Designing a minibinder against a DUF4145 domain-containing protein

The target, a DUF4145 domain-containing protein from Gammaproteobacteria: MRVRNYISLKDREPRQAPDHLPQAIDAAFREGAACLGVGCVNAASTMFRLCVDMAVSDILKDVSGEQPDPRTKRSLGLLIPWLFEKGYLPEELHDLSTCIKDDGNDGAHRGNLSEQDADDLFDFTVVLLEGLYTRKERIRLARIRRNERGKGG

The starting binder: GEKEREEKELEKMFLIYYKRFIRLLKVYKKMKDNPEFKGIAKRLKFRLRYKARRILAILEEMEEKGFKKFEEFKKKAEIVEKEEKKLQ

In silico complex, binder last:
């Protein structure tokens, strides 16, 4: 078999969605991954940011005690660090979260997003979704399977 | 000129990909031995190999075009290659 020595669409790693995502998030992720696979980096980035927005909204539903102020809630660039500070996001993700900038103000990313920028956002999105949905559901399903048919009801 | 501008653009791209590779590698190393992140670590391994191939492709372009700083970037690429082999 020939050794592949360059990157092409056929040689790219599959960009499969994490398991057990909520339907809306799963759809947005799959659209973003498809866009990324054909080089539509702006569209891909938009979909991955939508995934992050929805996931963060889910996290906020479970926040008890101190709430983020309204300015923080409206900006992913402020909200993500807040969530790390308060322990709602695993510290292992922190170094990846720098791809979430609040540079909606025309920073280096507006209108000039690169494949690398979209790939970084993909990496953060995947790790976030795996931690929030995939891992938790696998634990829940494992408990259910242990008891599923052994219950008297 | 045009060649000098193209050379600076390619160098910037290499360094961006290199820094992002190192950052992702750091995350992977934190996760690879933690059972809670086994699935994520597996995905990150594939992502790291993809990013390594991108960096090596940029290095090849630098060599083909005779860039002045090729040897400097080759040293960084050797680090990437070494780390990518560990992911096998």
């Amino acid at each position: 078999m020939r050794v592949r020595n360059y990157i092409s669409l056929k040689d790219r790693e599959p960009r499969q969605a994490p398991d057990h995502l909520p339907q809306a998030i799963d759809a947005a992720f799959r659209e973003g991954a498809a866009c990324l696979g054909v080089g539509c980096v702006n569209a891909a980035s938009t979909m991955f940011r939508l995934c992050v927005d929805m996931a963060v909204s889910d996290i906020l539903k479970d926040v008890s005690g101190e709430q983020p102020d309204p300015r923080t809630k409206r900006s992913l660039g402020l909200l993500i660090p807040w969530l790390f500070e308060k322990g709602y996001l695993p510290e292992e993700l922190h170094d990846l979260s720098t791809c979430i900038k609040d540079d909606g103000n025309d920073g280096a990313h507006r209108g000039n997003l690169s494949e690398q920028d979209a790939d970084d956002l993909f990496d953060f999105t995947v790790v976030l979704l795996e931690g929030l949905y995939t891992r938790k559901e696998r634990i829940r399903l494992a408990r259910i399977r242990r008891n599923e048919r052994g219950k008297g009801g | 000129g045009e060649k000098e501008r193209e050379e600076k653009e390619l160098e910037k791209m290499f360094l961006i990909y290199y820094k992002r590779f190192i950052r992702l590698l750091k995350v992977y190393k934190k996760m690879k031995d933690n059972p809670e992140f086994k699935g994520i670590a597996k995905r990150l391994k594939f992502r790291l190999r993809y990013k390594a191939r991108r960096i090596l492709a940029i290095l090849e372009e630098m060599e083909e075009k005779g860039f002045k700083k090729f040897e400097e970037f080759k040293k960084k690429a050797e680090i990437v290659e070494k780390e990518e082999k560990k992911l096998q």

All structures and binding effects described here are computed, and only experiments could confirm them.

1. What do R20H, R23D and V27K do to the binder's first helix? R20 forms salt bridges with target D117 and D120, R23 contacts target D95 and T98, and V27 rests on target L96. Predicted affinity falls sharply, and no reliable pose emerges. Removing two arginines from an acidic surface and putting a charge against a leucine could each contribute. The starting design remains the template.

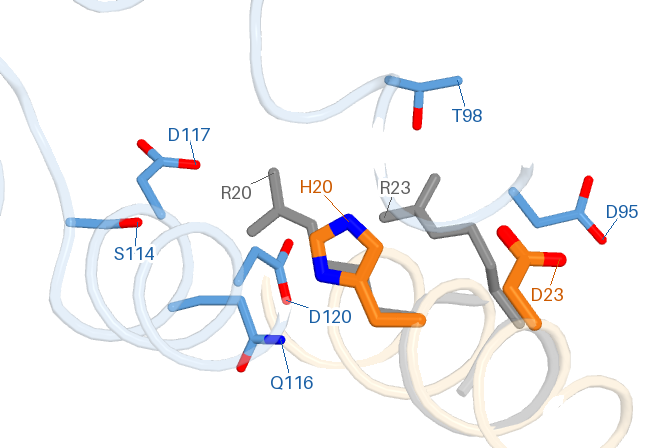
R20H and R23D on the template's pose near target D95, T98, D117 and D120, with old side chains gray, new ones orange and target residues blue. Dashes in these pictures mark polar contacts in a single prediction; some don't hold up in repeat predictions, and the text doesn't count them.

2. How does the binder respond to R54K and E64R in its second helix? R54 pairs with target E115, while E64 has no lasting contact. The modelled interaction is essentially unchanged. K54 only grazes target E115 and R64 finds no steady partner, so the salt bridge seems dispensable. Neither substitution is kept.

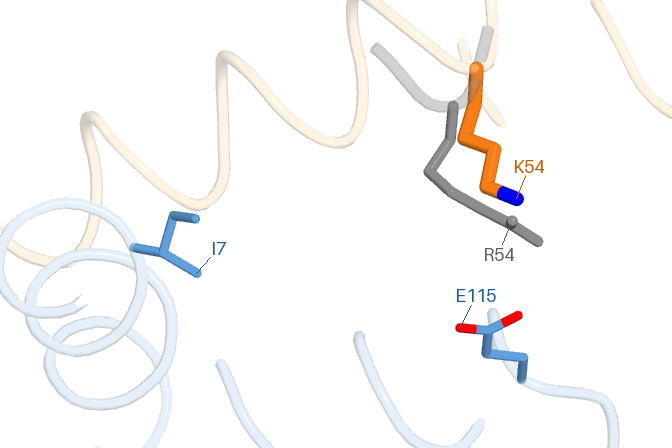
R54K with target I7 and E115.

3. What follows from L24Y, K26R and V27A in the first helix? L24 and V27 both lie against target L96, and K26 just brushes target D95. The modelled interaction gets much stronger. In a shifted pose, Y24 and A27 still contact target L96, Y24 hydrogen-bonds to target D120 and D123, and R26 forms a salt bridge with target D95. Tyrosine plausibly suits this boundary, offering a ring to the leucine and a hydroxyl to the acids, though the trial cannot apportion credit. All three enter the template.

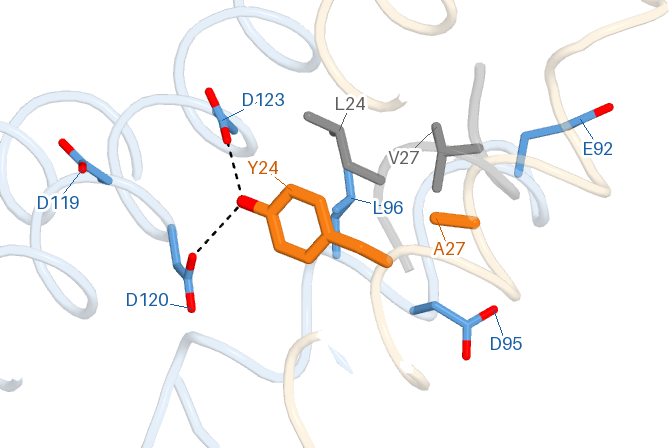
L24Y and V27A with target D95, L96, D120 and D123.

4. What happens with M31F, where the binder's first-helix methionine sits against target E92 and L93? Predicted affinity falls. F31 touches target E92 and L96 instead, and binder R23 loses its contacts with target D95 and D120. A rigid ring may fit this spot less well than flexible methionine. The template keeps M31.

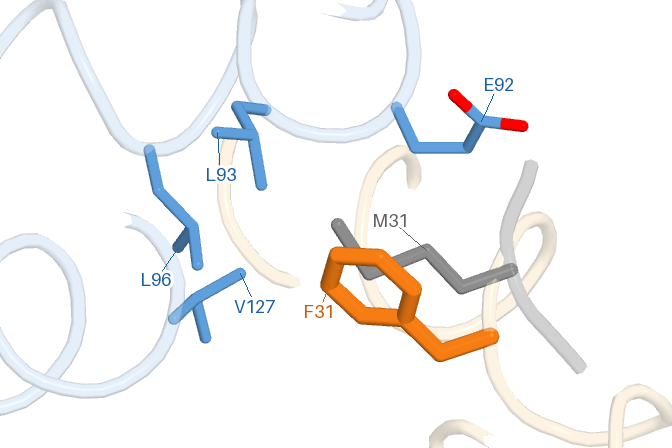
M31F with target E92, L93 and L96.

5. And if M31F is combined with R43F? M31 contacts target E92 and L93, while R43, in the second helix, only skims target E13, F122, D123 and V126. This variant is expected to be a much weaker binder. The pose moves, F31 contacts target E92 and L93, and F43 settles against target F122, D123, V126 and V127. Binder K30 loses a salt bridge to target E91, but the contacts do not explain so large a drop. The pair is discarded.

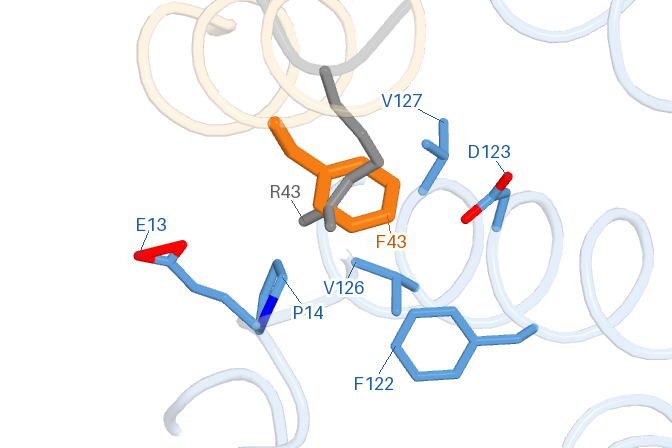
R43F with target F122, D123, V126 and V127.

6. What comes of M13T and I16S, which replace two first-helix residues resting on target L113? Predicted affinity rises. T13 makes no stable contact, S16 lightly touches target Q116, and binder R20 regains packing against target D120. Small polar side chains may let the helix sit more comfortably, but with several other contacts lost, the cause is unclear. Both substitutions join the template.

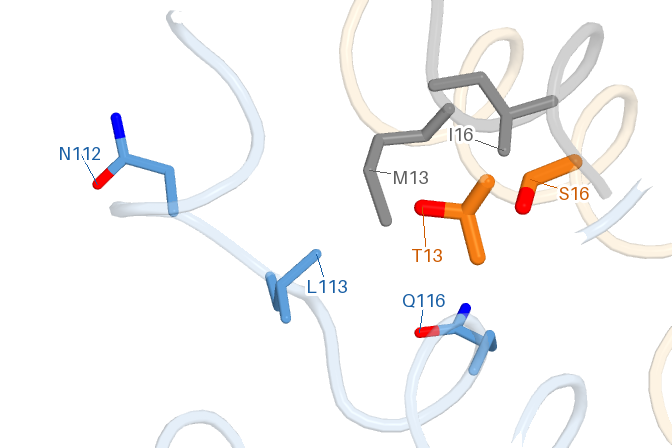
M13T and I16S with target L113 and Q116.

7. How do Y24H, R26A and R43M fare together? Binder Y24 contacts target L96, D120 and D123, while R26 and R43 form salt bridges with target D95 and E130, respectively. The modelled interaction gets far weaker. H24 retains target L96 and a hydrogen bond to D123, A26 hardly reaches target D95, and M43 leans on target V126. The smaller ring and lost charge pairing are plausible causes, but neither is tested alone. The template stands.

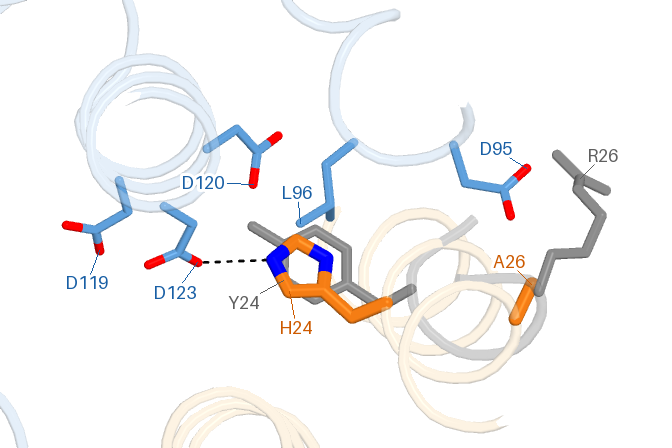
Y24H and R26A with target D95, L96, D120 and D123.

8. What is the effect of R20W with R43F? Binder R20 pairs with target D117 and D120, and R43 with target E130. Predicted affinity stays about level. The pose shifts, with W20 lying against target L96, T98 and C99 and hydrogen-bonding to D120, and F43 covering target F122, D123, V126 and V127. New packing may be offsetting the lost salt bridges. This variant is not carried forward.

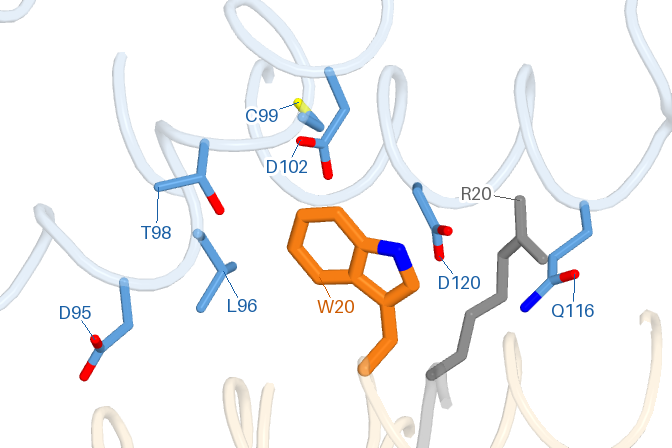
R20W with target L96, T98, C99 and D120.

9. What does R43F do alone, replacing the binder arginine paired with target E130? The result is expected to be a stronger binder. As the pose adjusts, F43 again covers target F122, D123, V126 and V127, and binder I40 picks up target E130. This largely nonpolar patch probably suits an aromatic ring better than a charge. The comparison also suggests that R20W cancels the benefit in trial 8. F43 becomes part of the template.

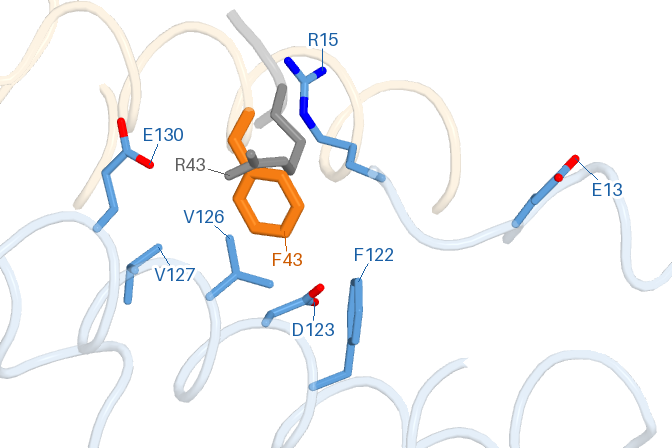
R43F with target F122, D123, V126, V127 and E130.

10. What about F37V, in the loop between the binder's helices, where the ring lies against target P90 and E92? Predicted affinity drops steeply. V37 holds no steady contact, and binder A27 and K30 lose their packing on target L96 and E92. Valine is probably too short to anchor this end of the interface. F37 stays.

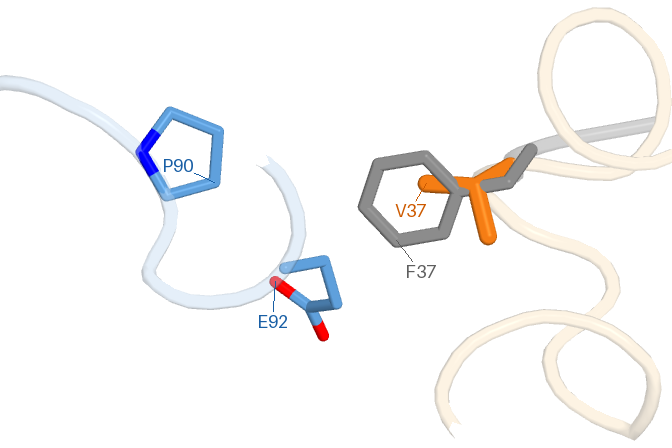
F37V with target P90 and E92.

11. Does E9D matter, at a first-helix position with no sustained target contact? The modelled interaction hardly changes. D9 also lacks a partner, as one might expect of a shorter acid, and binder Y50 loses contact with target D11 at little apparent cost. The template retains E9.

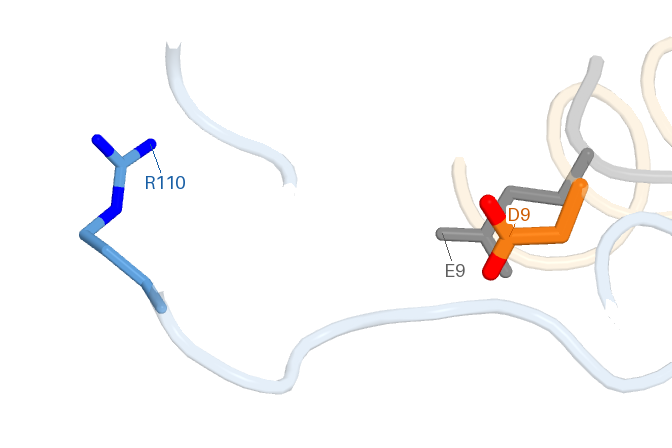
E9D with target R110.

12. How do R20Q and M31N affect the first helix? R20 engages target Q116, D117 and D120, and M31 contacts target E92 and L93. The modelled interaction gets weaker. Q20 and N31 hydrogen-bond to the backbone of target Q116 and E92, respectively, but the salt bridges from position 20 and the contact with target L93 disappear. The new bonds apparently do not make up for these losses, whose shares are unknown. Neither is adopted.

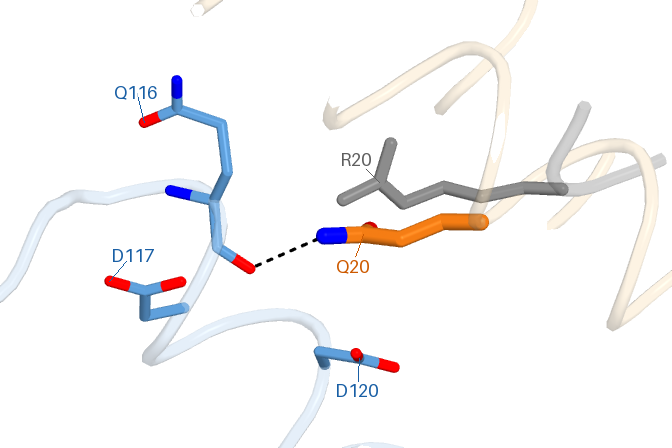
R20Q with target Q116, D117 and D120.

13. What results from E9M and L44R? Binder E9 has no steady partner, while L44, in the second helix, rests on target L96. Predicted affinity falls a long way, and the binder has no dependable placement. A charge forced against the target's leucine is the likelier cause, although L44R is not tested separately. The template is unchanged.

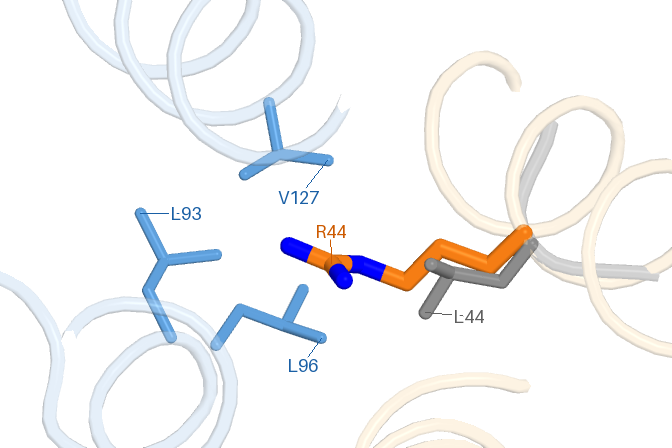
L44R on the template's pose with target L93, L96 and V127.

14. What does R54H do, given that this binder arginine now has no persistent target contact? Predicted affinity is much the same. H54 only grazes target Y6, which, like trial 2, suggests a peripheral position. R54 remains.

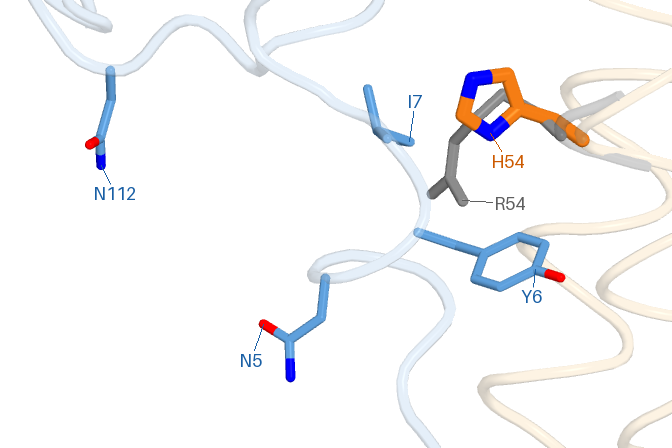
R54H with target N5, Y6, I7 and N112.

15. What happens with R47L and E60F in the binder's second helix? R47 forms a salt bridge with target D123, and E60 scarcely touches target R4. This variant is expected to be a far weaker binder, and no trustworthy pose is found. Leaving the aspartate without its positive partner is a plausible reason, though E60F may contribute. Both are dropped.

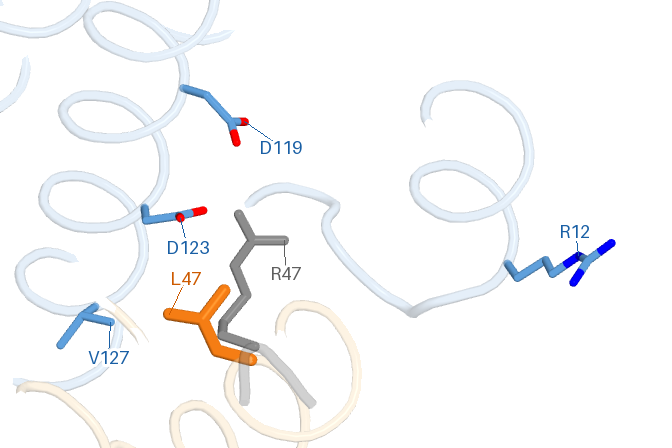
R47L with target R12, D119, D123 and V127.

The best design comes from trial 9 and carries M13T, I16S, L24Y, K26R, V27A and R43F. Its interface is modelled with confidence, and it is expected to be a much stronger binder than the starting design.

The final binder: GEKEREEKELEKTFLSYYKRFIRYLRAYKKMKDNPEFKGIAKFLKFRLRYKARRILAILEEMEEKGFKKFEEFKKKAEIVEKEEKKLQ

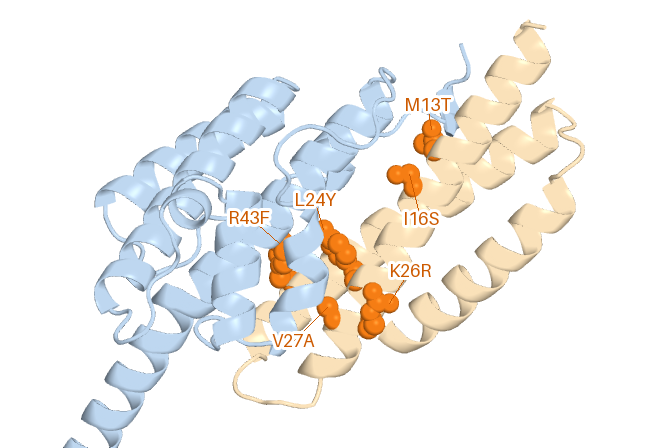
The final complex, with the target pale blue, the binder pale orange and side chains that differ from the start as orange spheres.

For this target, the predictions favor nonpolar packing flanked by positive charges. Single substitutions give the clearest support, for binder F43 against target F122, V126 and V127, F37 against target P90 and E92, and M31 against target E92 and L93. Combined substitutions favor binder Y24 between target L96 and D123, with A27 and L44 also against that leucine, and small polar residues at binder positions 13 and 16. They also favor binder arginines facing the target's acids: R20 at D117 and D120, R23 and R26 near D95, and R47 at D123.

The predictions argue against removing those arginines, placing charges against target L96, shrinking binder F37 to valine or putting phenylalanine at binder position 31. Binder positions 9, 54 and 64 appear tolerant of modest or peripheral changes such as those in trials 2, 11 and 14, but show no predicted gain.